The target is an HxlR family transcriptional regulator from Dyella.

Target sequence: MIQDEATTYVCPVELALQAIVGKWKPAILWELTAGARRFSELQSALPGIAHKVLSQQLAQLQRDGMVMRSEPASDAPPGYMLTLLGGTLRPALDALAQWGKAHGDRVSANAQEMNRHR

Starting minibinder: SNDDDLDWDDEYVAMLRRLLAIARDEIDEAEAAGGSPEVLNSSGFSLATLRAIYDILSAQLRHAERKLRAKRQ

Folding the sequences together gives this model.
Amino acid sequence: MIQDEATTYVCPVELALQAIVGKWKPAILWELTAGARRFSELQSALPGIAHKVLSQQLAQLQRDGMVMRSEPASDAPPGYMLTLLGGTLRPALDALAQWGKAHGDRVSANAQEMNRHR
Amino acid sequence: SNDDDLDWDDEYVAMLRRLLAIARDEIDEAEAAGGSPEVLNSSGFSLATLRAIYDILSAQLRHAERKLRAKRQ
Repeated sequence: MIQDEATTYVCPVELALQAIVGKWKPAILWELTAGARRFSELQSALPGIAHKVLSQQLAQLQRDGMVMRSEPASDAPPGYMLTLLGGTLRPALDALAQWGKAHGDRVSANAQEMNRHR
Repeated sequence: SNDDDLDWDDEYVAMLRRLLAIARDEIDEAEAAGGSPEVLNSSGFSLATLRAIYDILSAQLRHAERKLRAKRQ
């Protein structure tokens, strides 16, 4: 039962899609499913992303509750990691990644380079 | 910001359109073969999963097209 606050109902599918809509947001989130990453590691894993764009995308993902700064352990460097909420996207991100890998050769030379982690 | 506009170009939109065409072909093949939502195709994807992927890619395309129209106006 959805409580209707005037015109504020938002489809749950549209809400989930807002978290991953964008050229870089799905790729950033998918990299973080493998564990915490420093900014430089994310930038290296996402060839072609400008420093300013990565910074802005991470800020948006943090504001949306998907990503957080990792707390330094005694020896670990600080980085970025998925929140518990961001981690719930993993099944959808895995399906997209597996589907993309299965069809990378059909998409173009760009897809082949994406499969090589560029 | 201007960097958000640089994320949205014709190459990205063209890629999304190609991905949608691939997903549509897989859905059409699965429907022609009987349309069971849980039967895996040759690539290992169920019809239910393919429909979800298609919906996600469609939302990405609509968003990218809106951003490009706004950028060009």

All structures and binding outcomes here are computed predictions rather than measurements.

How does a binder mutant with Leu19→Tyr and Ile53→Tyr fare against the starting design, our baseline?

Prediction: It fares worse. In the baseline, both residues rest against the target's Trp99, and Leu19 also meets its Val107. The mutant cannot be placed reliably on the target. Tyrosines may be too bulky here, though either replacement could be responsible.

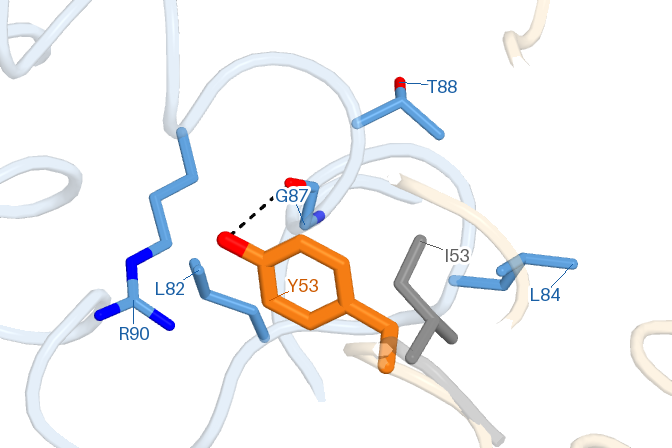
Ile53→Tyr, with the old binder overlaid on the new pose, shows the old side chain in gray, the new in orange, and target residues including Leu82, Leu84 and Thr88 in blue. Throughout, dashed lines are the polar contacts of just the one model drawn; the text goes by what most predictions agree on, which may be fewer bonds.

Would Leu50→Tyr with Ile53→Lys hurt the binder's grip?

Prediction: Yes, binding is expected to weaken. On the binder's second helix, Ile53 packs against target Trp99, while Leu50 only grazes it. No dependable pose emerges after the change, perhaps because charged lysine is costly to bury, although the tyrosine may contribute.

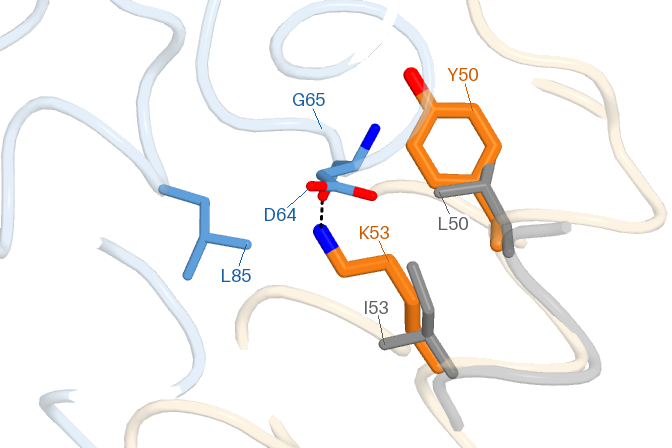
Ile53→Lys and Leu50→Tyr appear near target Asp64, Gly65 and Leu85, with the old binder overlaid on the new pose.

Will the target be bound less tightly after Asp25→Leu and Phe45→Tyr?

Prediction: Yes, less tightly, and the modelled pose becomes uncertain. Binder Asp25 has no lasting target contact, but the loop residue Phe45 lies against the target's Gln98, Trp99 and Ala102. An added hydroxyl may fit poorly there, though its effect cannot be separated from the leucine's.

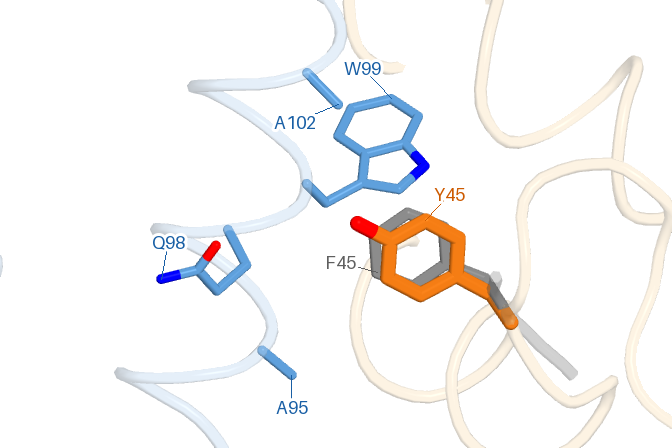
Phe45→Tyr is shown with target Ala95, Gln98, Trp99 and Ala102.

How does the Asp4→His mutant compare with the baseline?

Prediction: It fares about equally. Asp4, in the binder's opening loop, hydrogen-bonds to target Gln57, whereas histidine finds no steady partner. That bond therefore seems dispensable, and the baseline stays as it is.

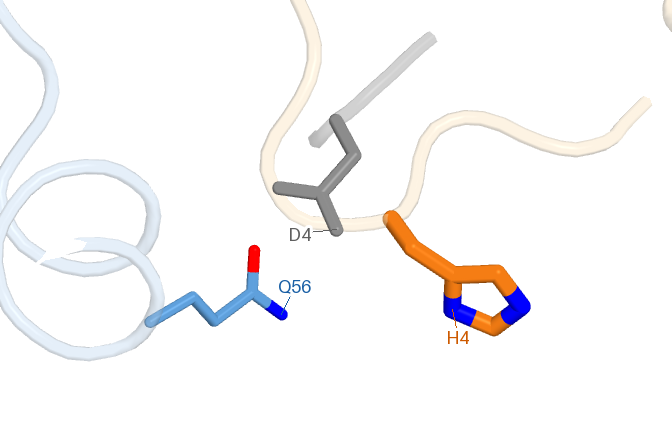
Asp4→His appears near target Gln56, with the old binder overlaid on the new pose.

Would Val13→Ile with Leu40→Pro loosen the binder's hold?

Prediction: No, binding is expected to hold steady. Neither position, in the first helix and a loop respectively, engages the target consistently before or after. Binder Gln60 gains packing against target Gly22 without evident benefit, and the pair is not kept.

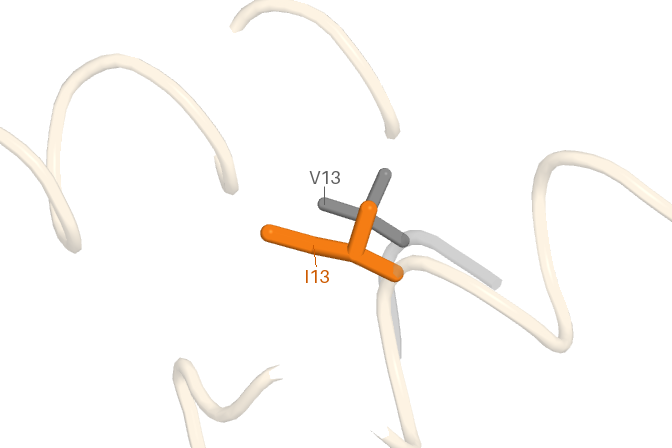
Val13→Ile is shown with no target residue near enough to draw.

Will the target be held less tightly after Arg18→Tyr and Ile56→Asp?

Prediction: No, about equally tightly, but in a different modelled pose. Binder position 18 goes from brushing target Val107 to packing against Met81, and position 56 leaves the target's hydrophobic Leu17 and Leu96 for Thr88. Because the binder moves, the tie does not show that aspartate suits the original site. Neither replacement is kept.

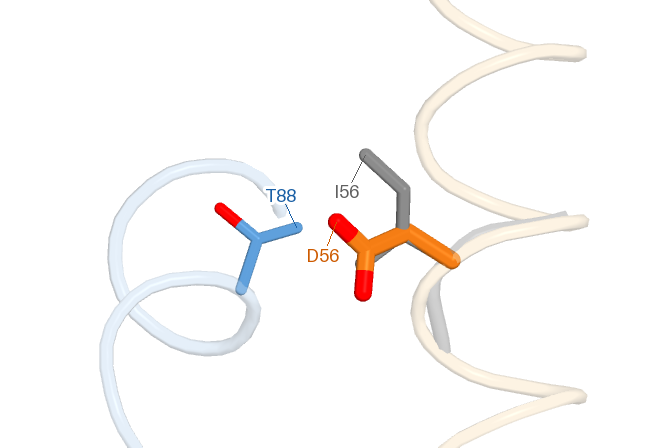
Ile56→Asp appears beside target Thr88, with the old binder overlaid on the new pose.

How does the mutant with Met15→Phe and Ile22→Ala fare against the baseline?

Prediction: It fares worse, with no trustworthy pose. On the binder's first helix, Ile22 nestles against target Trp99, His103 and Arg106, while Met15 only skims Val107. Alanine probably leaves much of that surface uncovered, though the phenylalanine may share the blame.

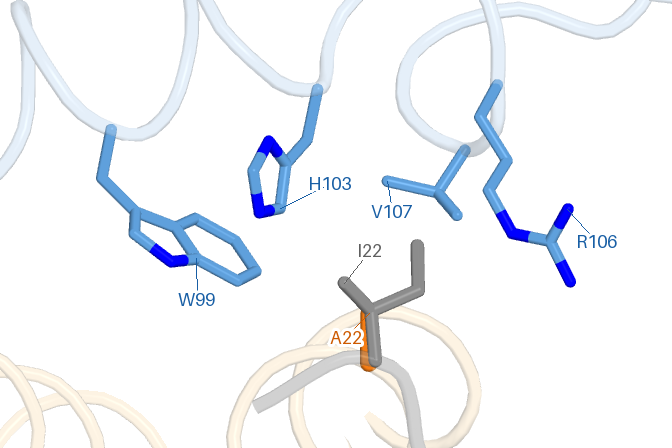
Ile22→Ala is shown with target Trp99, His103, Arg106 and Val107.

Would His63→Trp hurt the binder's grip?

Prediction: No, computed binding stays about level. His63, on the binder's second helix, touches target Val21, and tryptophan reaches Gly22 as well. Meanwhile, binder Asp7 loses its hydrogen bond to target Trp24. The gain and loss may cancel, and histidine stays.

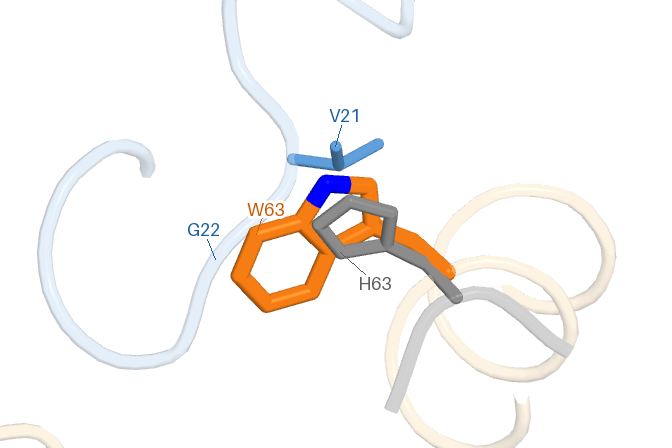
His63→Trp is shown with target Val21 and Gly22.

Will the target be bound less tightly after Phe45→Arg?

Prediction: Yes, less tightly, and no convincing complex is modelled. This lone replacement removes the ring that lies against target Gln98, Trp99 and Ala102. A flexible, charged side chain is probably a poor substitute for that flat, nonpolar surface.

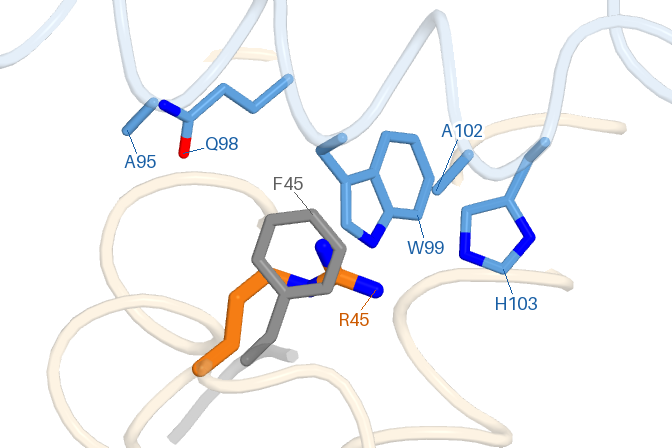
Phe45→Arg is shown with target Ala95, Gln98, Trp99, Ala102 and His103.

How does the mutant with Glu11→Tyr and Thr49→Met compare with the baseline?

Prediction: It fares worse, and its placement is uncertain. Binder Glu11 has no steady target partner, and Thr49 only brushes target Ala95, so the contacts do not explain the loss.

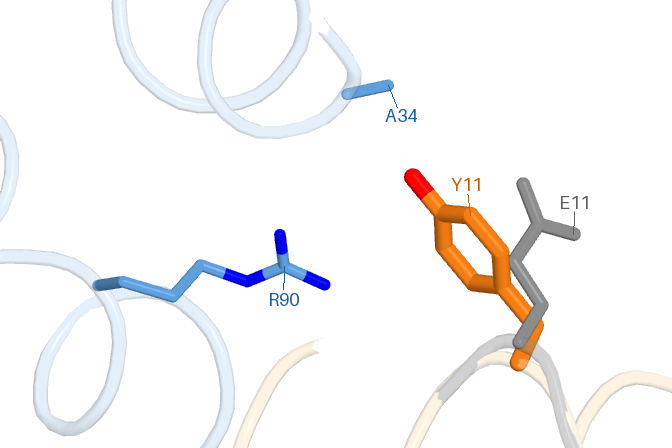
Glu11→Tyr appears near target Ala34 and Arg90, with the old binder overlaid on the new pose.

Would Asp25→Glu with Glu26→Asp weaken the binder's hold?

Prediction: No, it is expected to improve, and this mutant becomes the baseline. Where Asp25 has no steady contact, the longer Glu25 forms a salt bridge with target Arg106. The shorter Asp26 keeps the hydrogen bonds to target Trp99 and His103 but gives up packing against His103. Elsewhere, binder Asp5 gains a salt bridge to target Lys52, binder Gln60 packs against target Gly22, and binder Asp7 loses its hydrogen bond to target Trp24. The new charge pairs plausibly help, but neither replacement is tested alone.

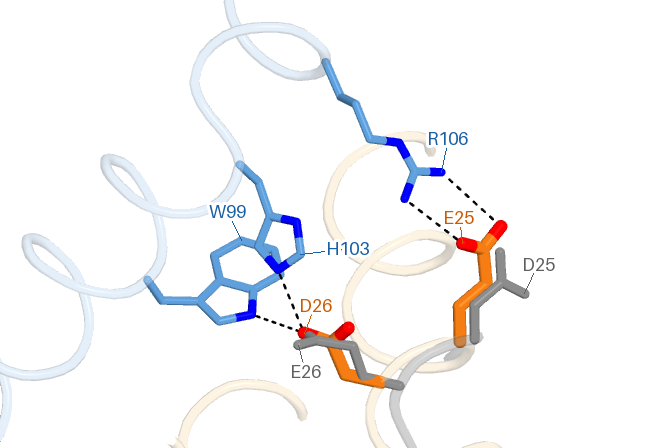
Glu26→Asp and Asp25→Glu are shown with target Trp99, His103 and Arg106.

Will the target be held less tightly after Glu11→Tyr and Gln60→Ile?

Prediction: Yes, less tightly, with no reliable modelled pose. Binder Glu11 hardly reaches target Asn110, but Gln60 packs against target Val21 and Gly22 and hydrogen-bonds to the Gly22 backbone. Isoleucine's side chain cannot make that bond, which may explain the loss. However, Glu11→Tyr also appears in an earlier weaker mutant and could contribute.

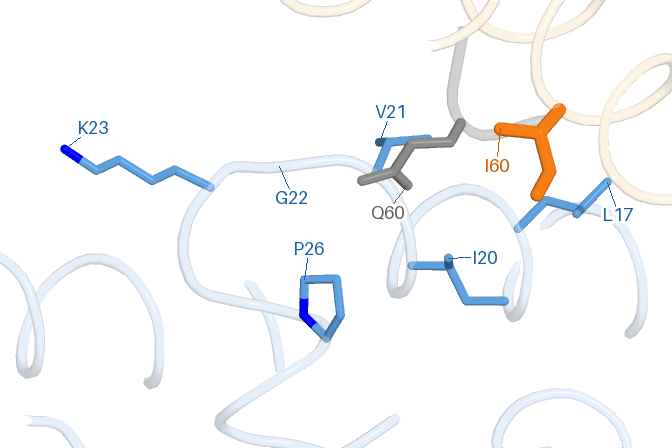
Gln60→Ile is shown with target residues including Ile20, Val21, Gly22 and Lys23.

How does the mutant with Ile22→Leu and Ala59→Met fare against the baseline?

Prediction: It fares worse. Leucine keeps isoleucine's contacts with target Trp99 and His103 but loses Arg106. Methionine, on the second helix, retains target Leu17 and adds Glu14. Isoleucine's branching may fit better, or methionine may crowd its site.

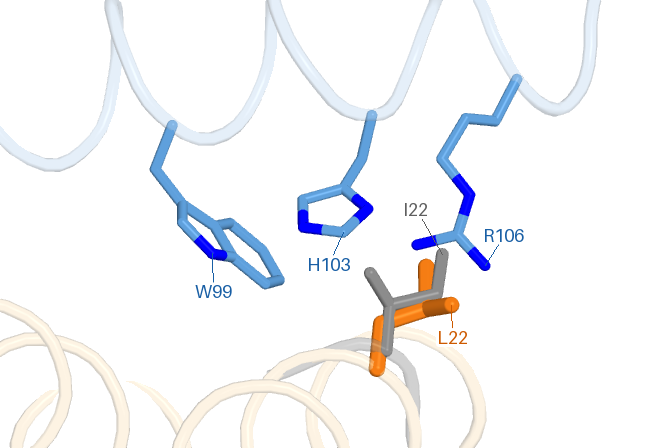
Ile22→Leu is shown with target Trp99, His103 and Arg106.

Would Leu19→Ala with Asp55→Leu hurt the binder's grip?

Prediction: No, computed binding improves, and both replacements join the baseline. Alanine still meets target Trp99 and Val107, while position 55 has no steady target contact either way. Binder Met15 now packs against Val107, although binder Asp5 loses its salt bridge to target Lys52 and binder Asp7 loses its packing and backbone hydrogen bond with target Lys23. A smaller residue at 19 may let the first helix settle, and leucine may stabilize the second better than aspartate does. Neither can be credited alone.

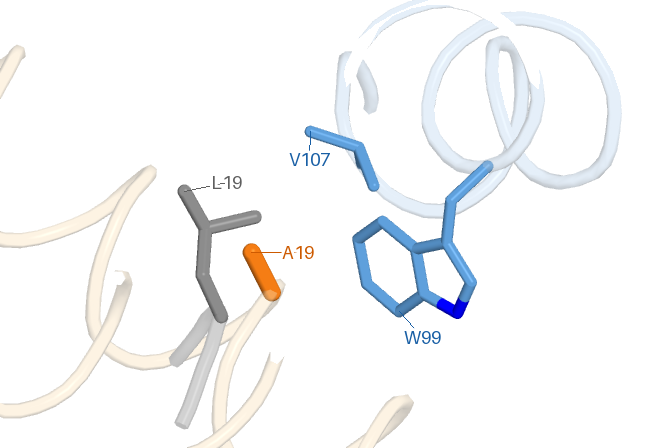
Leu19→Ala is shown with target Trp99 and Val107.

Will the target be bound less tightly after Trp8→Tyr?

Prediction: No, far tighter binding is expected, and this mutant becomes the baseline. In the binder's opening loop, tryptophan rests against target Gly22, whereas tyrosine packs against Lys23 and hydrogen-bonds to its backbone. Binder Asp3 also gains packing against target Lys52 and Gln56, and binder Asp4 against target Val53. The smaller, hydroxyl-bearing ring seems to seat the whole loop better.

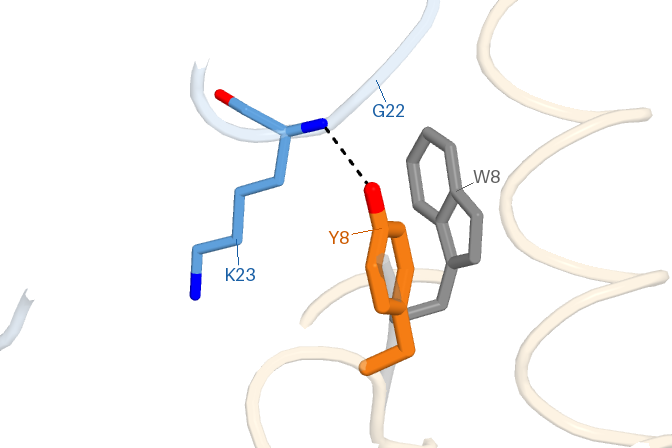
Trp8→Tyr is shown with target Gly22 and Lys23.

How does the mutant with Ser1→Asp and Phe45→Asn compare with the baseline?

Prediction: It fares worse and is not kept. Binder Ser1 hydrogen-bonds to target Gln56, which aspartate only grazes. Asparagine trades the ring's packing against target Gln98, Trp99 and Ala102 for glancing contact with Ala95, Gln98 and Trp99. Either loss could matter.

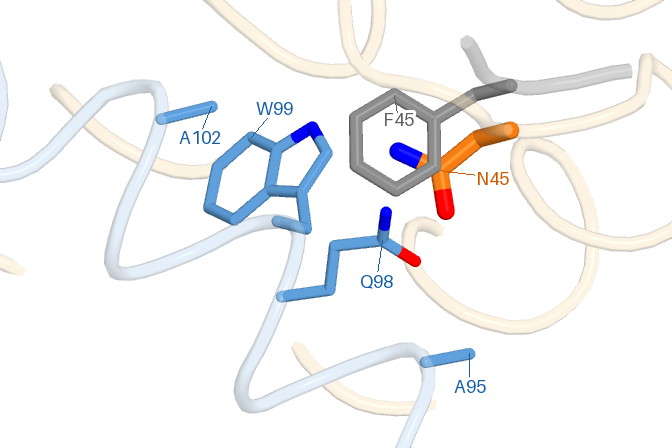
Phe45→Asn is shown with target Ala95, Gln98, Trp99 and Ala102.

The best-ranked design carries Trp8→Tyr, Leu19→Ala, Asp25→Glu, Glu26→Asp and Asp55→Leu. It is predicted to bind far better than the start, with a confidently modelled interface.

Final sequence: SNDDDLDYDDEYVAMLRRALAIAREDIDEAEAAGGSPEVLNSSGFSLATLRAIYLILSAQLRHAERKLRAKRQ

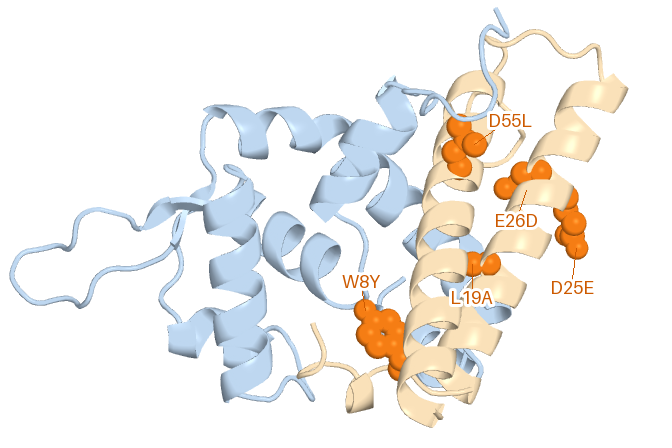
The whole final complex shows the target in pale blue and the binder in pale orange, with side chains that differ from the start as orange spheres.

The predictions favor a binder that surrounds the target's Trp99 with nonpolar side chains, here Ala19, Ile22, Ala23, Phe45, Ile53 and Leu57. Phenylalanine at 45 and isoleucine at 22 and 53 look worth keeping, since every mutant altering them fares worse, although only Phe45→Arg is tested alone. Beside this patch, acidic residues appear to suit the target, with binder Glu25 reaching its Arg106 and binder Asp26 bonding to its Trp99 and His103.

Along the target's Ile20 to Lys23, the predictions favor side chains that both pack and hydrogen-bond to the backbone, as binder Gln60 and Tyr8 do. Tyr8 gives the clearest gain from a single replacement. With the caveat that paired changes blur the cause, the predictions argue against bulky rings at binder positions 19 and 53, positive charge at 45 or 53, a small side chain at 22 or 45, and a purely nonpolar one at 60.